A binder for this site on a Bacillota cell wall hydrolase SleB domain-containing protein faces a mixed surface: aromatic and aliphatic side chains lie among acidic and basic ones. How can a helical minibinder cover the oily parts while compensating polar groups for the water they lose?

Target sequence: MATYGEPIANKGKDKWDLSEFKGRDSVDLLARMIYSEAEGEEYVGKQGVAHVAKNRKADGRFGETYEEVLLAESQFEGMTTKRAREPDLGSQAWKESLSIASNMAKQHNPIGNRLYFLPNKPKSSKAKDILQLGNHWFFNY

Starting binder: MDGILIYRVVKLFSRYGDLFTEEDILEMARAGGVSEEIARKIIRESESPHDIAEALLDYMDENGFTDEDVKRILKKVQEIVKRKRSQ

A model of the two together, with the target as the first chain:
Amino acid sequence: MATYGEPIANKGKDKWDLSEFKGRDSVDLLARMIYSEAEGEEYVGKQGVAHVAKNRKADGRFGETYEEVLLAESQFEGMTTKRAREPDLGSQAWKESLSIASNMAKQHNPIGNRLYFLPNKPKSSKAKDILQLGNHWFFNY
Amino acid sequence: MDGILIYRVVKLFSRYGDLFTEEDILEMARAGGVSEEIARKIIRESESPHDIAEALLDYMDENGFTDEDVKRILKKVQEIVKRKRSQ
């Protein structure tokens, strides 16, 4: 059985240093991203955040693998937090995050082709196709 | 203007903007070549750090600034966030 969510120590490195995530299973990385970005969201909101990563991978401009997409500088800021490094494995939020990450090919996509999400409603004239799921706003430029 | 660059800046402001002082934001604007006069106006007219970032980048796009100008802002934002989190 693959082990997901095991604590990843920062080992005295800069908290922004994501090098300890490199080489890990894509399911593990994706689950950590969903958990850290959407821990407090309903299941559909976690699906939304997960599909941003999947849409970006399919697009290619953000990286060609989940590792590249998820570890890209300043893209998934939850990955720089203790929540991503040390998720609460017994929590419902983690179980939901892992369930989604483990079954991406069969997950409902509530955000269509949207590539971006923010905790604030975008007001820029360049933002379009704005969709709210929970506390997140999904959109494109 | 590259949406990926816009998003990187806006995301950092949305997440860490409460740590920024006005002087921090002026420093960021200066890095991108935006005058302090414009930056102060944007700060005054905005309701949140998120709004500041969007207004600043919209201003830059509308006034012929380049992706390289935005990259200088992004680098400065990252430096300031790192400094704030290490204090």

All structures and binding outcomes here are computed, not measured. Each variant is built on and compared with the current lead, initially the starting binder. Substitutions are always in the binder.

## Variant 1

What do Tyr7→Met in helix 1 and Asp58→Ser in helix 4 do together?

Result: Predicted binding is much weaker. Tyr7 normally lies against the target's Gln75, Tyr116, Phe117 and Leu118 and hydrogen-bonds to the Phe117 backbone, while Asp58 bonds to the target's Ser124. The variant cannot be placed reliably, and either substitution could be responsible.

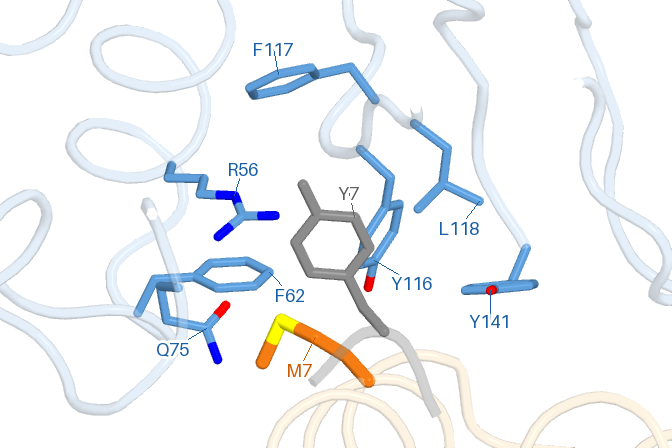
Tyr7→Met near the target's Tyr116, Phe117 and Leu118, with the old side chain gray, the new one orange and target residues blue. In every panel, a dashed line is a polar contact in that particular model; the text goes by what most predictions agree on, which may be fewer bonds.

## Variant 2

How does Ile6→Lys in helix 1 fare alongside Asp61→Ser in helix 4?

Result: The pair greatly weakens predicted binding. Lys6 still meets the target's Tyr141 but trades isoleucine's packing on Lys126 for a hydrogen bond to Ser124. Ser61 gives up aspartate's salt bridge to the target's Lys126. Both changes may make that lysine less welcome.

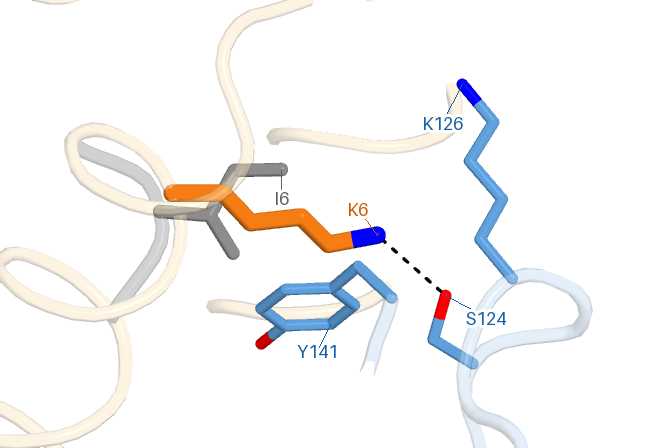
Ile6→Lys beside the target's Ser124, Lys126 and Tyr141.

## Variant 3

What follows from Tyr7→His combined with Glu47→Ser in a loop?

Result: Predicted binding is weaker. The smaller ring reaches the target's Tyr116, Leu118 and Tyr141 but loses Gln75 and the Phe117 backbone bond. Ser47 drops a salt bridge to the target's Lys123, so the two effects cannot be separated.

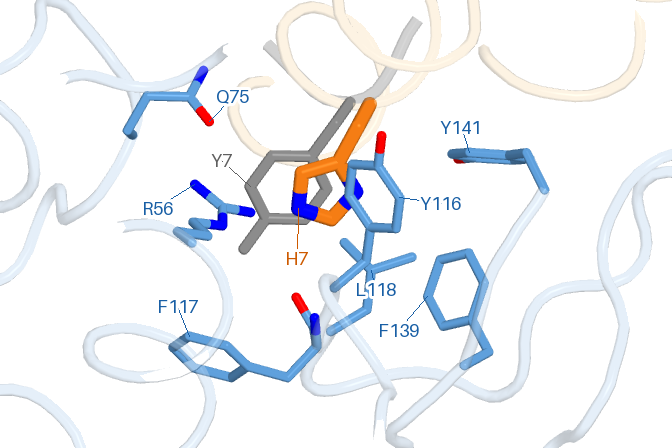
Tyr7→His among the target's Tyr116, Phe117, Leu118 and Tyr141.

## Variant 4

Does Ile52→Arg in helix 4 matter?

Result: Predicted binding is about the same, and the lead stays. Neither side chain makes lasting contact with the target. The binder's Ser14 and Tyr16 lose contacts, with little apparent consequence.

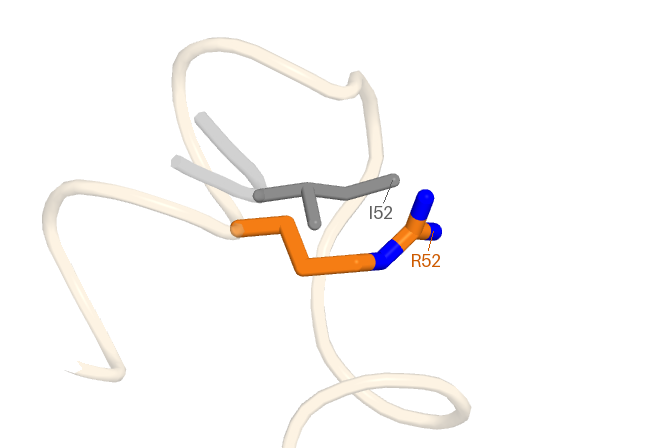
Ile52→Arg, with no target residue near enough to draw.

## Variant 5

What happens with Arg8→Met in helix 1 and Lys82→Arg in helix 5?

Result: Predicted binding is stronger, and both substitutions carry forward. Met8 surrenders arginine's salt bridge and backbone hydrogen bond to the target's Glu73, only grazing that loop. Arg82 keeps the salt bridge to the target's Asp14 and adds packing on Trp16. A flat guanidinium group suits an aromatic face, but neither substitution is tested alone.

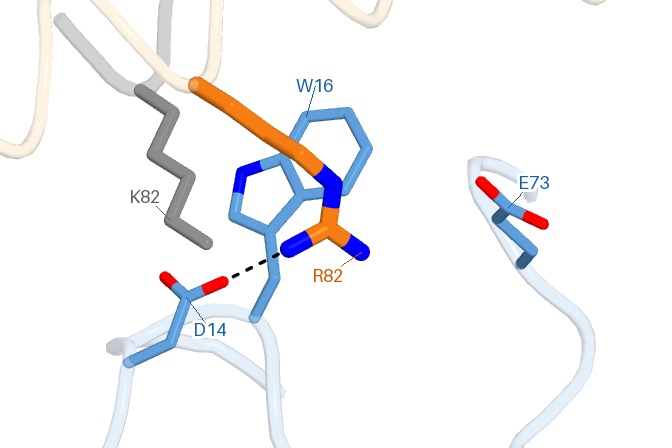
Lys82→Arg near the target's Asp14, Trp16 and Glu73.

## Variant 6

What is the effect of Lys11→Leu in helix 1?

Result: This substitution strengthens predicted binding and joins the current lead. Like lysine, leucine rests on the target's Glu77 and Leu118, and it adds Gln75. The binder's Arg15 also gains a salt bridge to the target's Glu37. Leucine probably covers this patch without the cost of partly burying a charge.

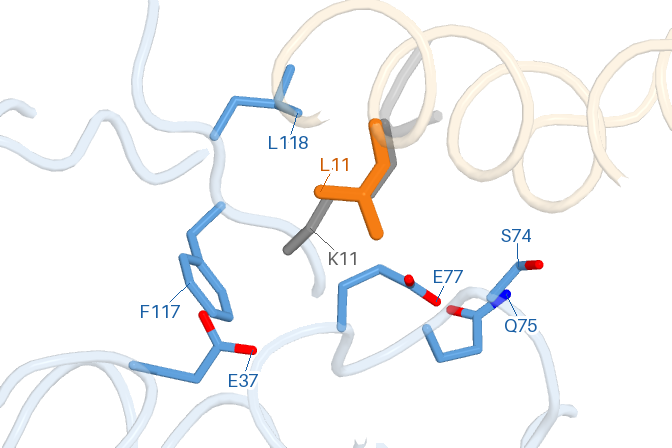
Lys11→Leu beside the target's Gln75, Glu77 and Leu118.

## Variant 7

And Leu12→Asn, one position along?

Result: Predicted binding weakens. Leucine packs against the target's Glu77, whereas asparagine finds no steady partner, and the binder's Arg85 loses its hydrogen bonds to the target's Thr80. Even a glutamate offers nonpolar carbons, which leucine probably covers better.

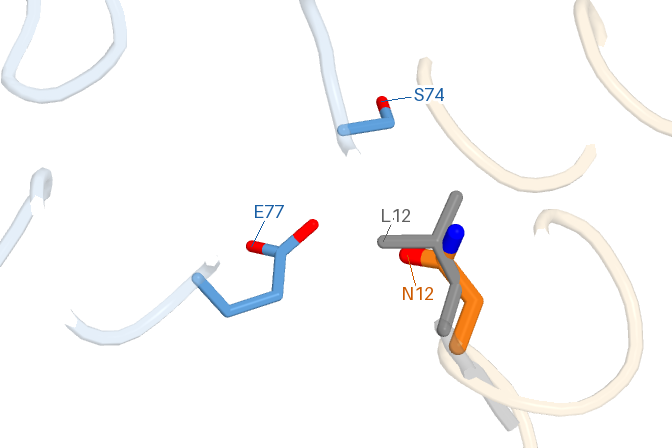
Leu12→Asn near the target's Ser74 and Glu77.

## Variant 8

How does Glu54→Ser in helix 4 compare?

Result: It gives weaker predicted binding. Glutamate lies along the target's Pro122, Lys123 and Ser124, hydrogen-bonding to the backbone of the last two. Serine, apparently too short for those bonds, touches only Lys123. New bonds from the binder's Asp58 to the target's Ser125 do not make up the difference.

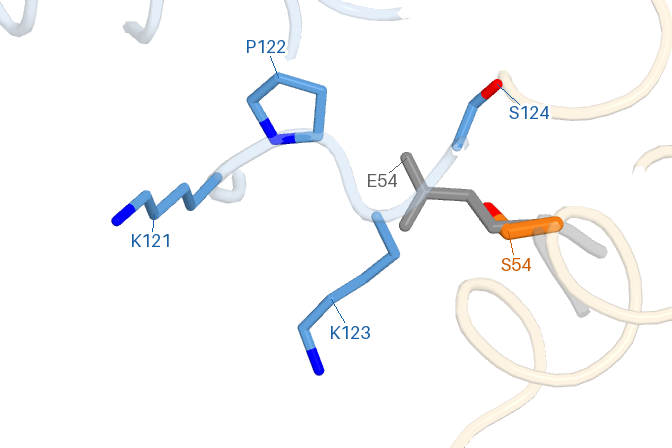
Glu54→Ser along the target's loop from Lys121 to Ser124.

## Variant 9

What does Tyr7→Trp do?

Result: Predicted binding becomes much weaker. Tryptophan retains the bond to the target's Phe117 backbone and adds Arg56 and Tyr141. However, the binder's Leu11 loses the target's Gln75 and Glu77, and its His50 loses a bond to the Lys121 backbone. The larger ring may unseat its neighbors.

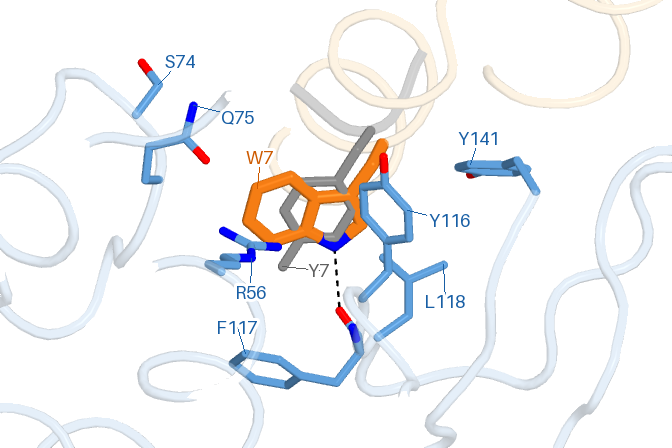
Tyr7→Trp among the target's Arg56, Gln75, Tyr116, Phe117 and Tyr141.

## Variant 10

What comes of Val10→Ile in helix 1?

Result: Much weaker binding is predicted. Both side chains pack on the target's Leu118, so the contacts do not explain the drop. There may be no room for an extra carbon.

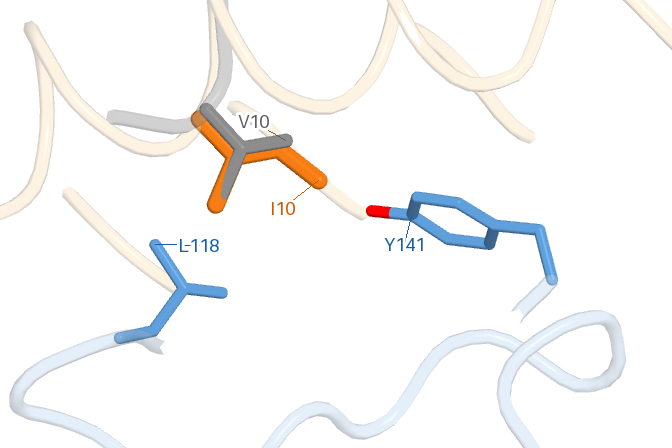
Val10→Ile beside the target's Leu118 and Tyr141.

## Variant 11

What about Val10→Lys?

Result: Predicted binding is again far weaker, and the complex has no trustworthy arrangement. Valine's nonpolar contact with the target's Leu118 seems to demand a compact side chain, which would account for both isoleucine and the long, charged lysine.

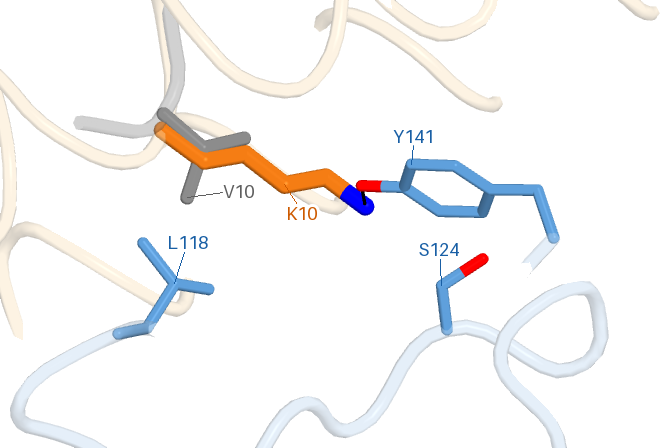
Val10→Lys near the target's Leu118, Ser124 and Tyr141.

## Variant 12

How do Ile4→Thr in helix 1 and Gln78→Arg in helix 5 perform together?

Result: The combination weakens predicted binding. Thr4 exchanges packing on the target's Phe62 for a hydrogen bond to Tyr116. Arg78 keeps glutamine's bond to the target's Ser74, turns the Glu73 hydrogen bond into a salt bridge and reaches Trp16. Uncovering Phe62 is a plausible cost, though other contacts loosen too and neither substitution is isolated.

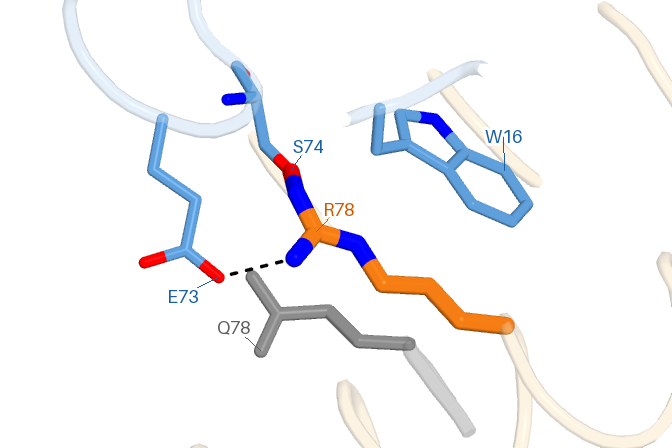
Gln78→Arg near the target's Trp16, Glu73 and Ser74.

## Variant 13

What does Gly3→Pro do at the start of helix 1?

Result: Predicted binding is stronger, making this the current lead. Glycine only brushes the target's Tyr116 and Tyr141, while proline packs on Tyr141. Proline is well tolerated in a helix's first turn and may also stiffen it. The gain comes despite the binder's Leu11 and Ser14 each losing a contact.

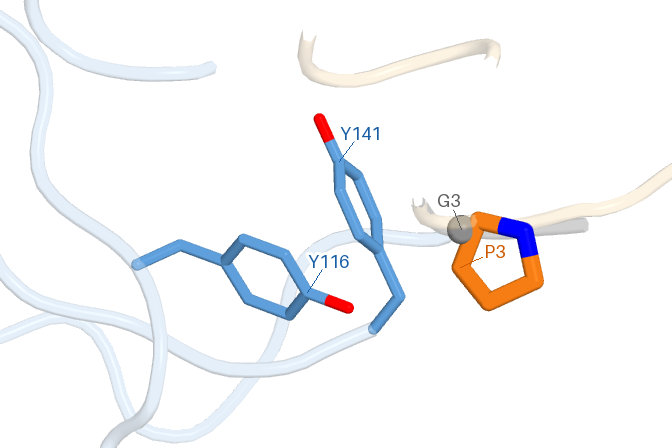
Gly3→Pro beside the target's Tyr116 and Tyr141.

## Variant 14

What happens with Gln78→Ala and Arg82→Ala, both in helix 5?

Result: Predicted binding is far weaker. Ala78 loses the hydrogen bonds to the target's Glu73 and Ser74. Ala82 still touches the target's Trp16 but cannot form the salt bridge that Arg82 makes with Glu73 in the current lead. These polar links probably matter, though their separate shares are unknown.

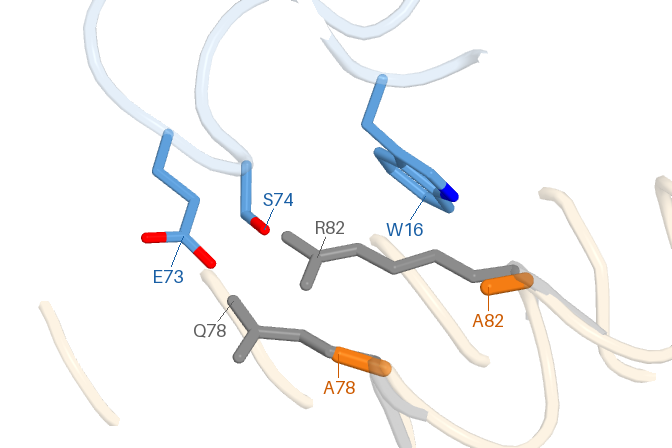
Gln78→Ala and Arg82→Ala near the target's Trp16, Glu73 and Ser74.

## Variant 15

How does Gln78→Lys compare?

Result: Predicted binding is essentially unchanged, so glutamine stays. Lysine keeps the bond to the target's Ser74, packs on Trp16 and forms a salt bridge with Glu73. Meanwhile the binder's Arg82 and Arg15 lose their bridges to the target's Glu73 and Glu37, so gains and losses may cancel.

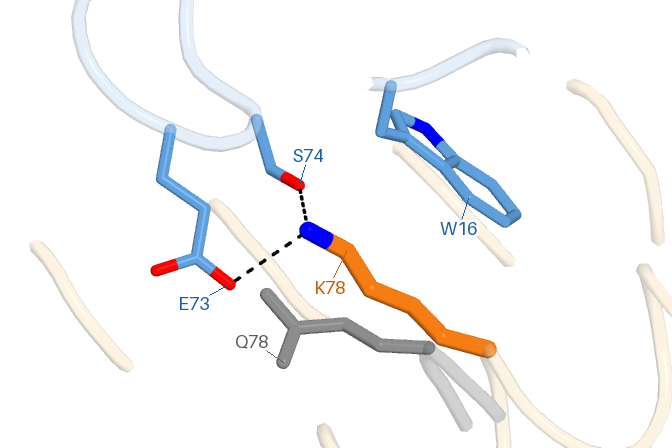
Gln78→Lys near the target's Trp16, Glu73 and Ser74.

## Variant 16

What follows from Tyr16→Arg in helix 1?

Result: Predicted binding weakens greatly. Tyrosine packs on and hydrogen-bonds to the target's Glu77. Arginine packs there too and forms a salt bridge, but the binder's Arg85 loses its own bridge to Glu77, and Leu12 slips off that residue. The new charge may simply compete for a partner already taken.

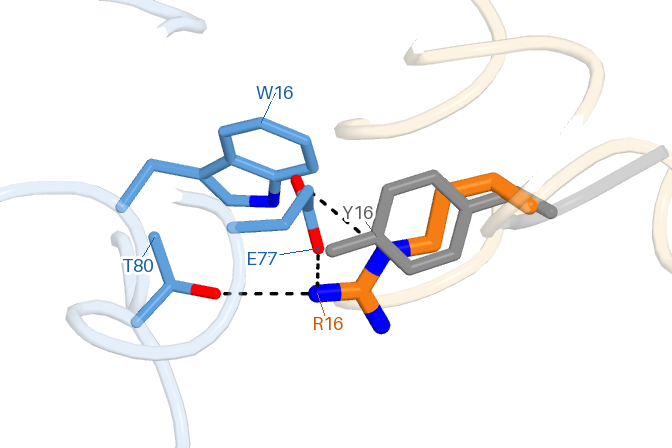
Tyr16→Arg near the target's Trp16, Glu77 and Thr80.

## What the target wants

The best design is variant 13, carrying Gly3→Pro, Arg8→Met, Lys11→Leu and Lys82→Arg. Its predicted binding is much stronger than the starting binder's, and its interface is modelled with confidence.

Final binder: MDPILIYMVVLLFSRYGDLFTEEDILEMARAGGVSEEIARKIIRESESPHDIAEALLDYMDENGFTDEDVKRILKKVQEIVRRKRSQ

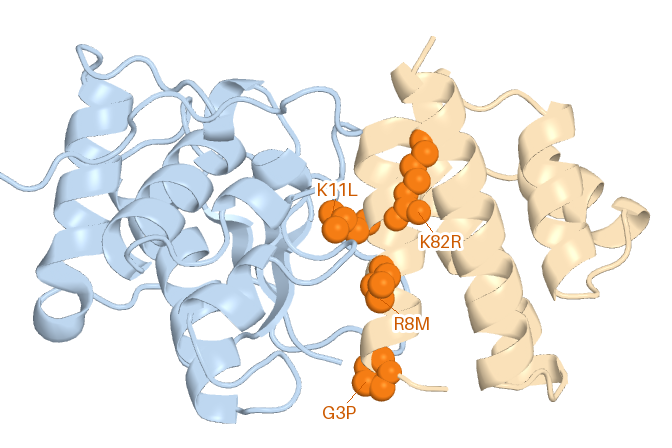
The final complex, with the target pale blue, the binder pale orange and side chains that differ from the start as orange spheres.

The predictions favor a closely fitted, largely nonpolar face on helix 1. The binder's Tyr7 lies across the target's Tyr116 to Leu118, with compact Val10 and uncharged Leu11 on Leu118 and Pro3 on Tyr141. The binder's Leu12 and Tyr16 cover the target's Glu77. Nonpolar Ile4 and Ile6 also appear useful, though they are changed only in paired substitutions.

Around that face, the predictions favor polar side chains with enough reach. On helix 4, Glu54 bonds to the backbone of the target's Lys123 and Ser124, while aspartates pair with its lysines. On helix 5, glutamine or lysine at 78, together with Arg82, engages the target's Trp16, Glu73 and Ser74.

The changes to avoid are extra bulk at binder positions 7 and 10, asparagine at 12, arginine at 16, and shortening Glu54 or the pair at 78 and 82. A new salt bridge offers no predicted gain here when it displaces an existing one.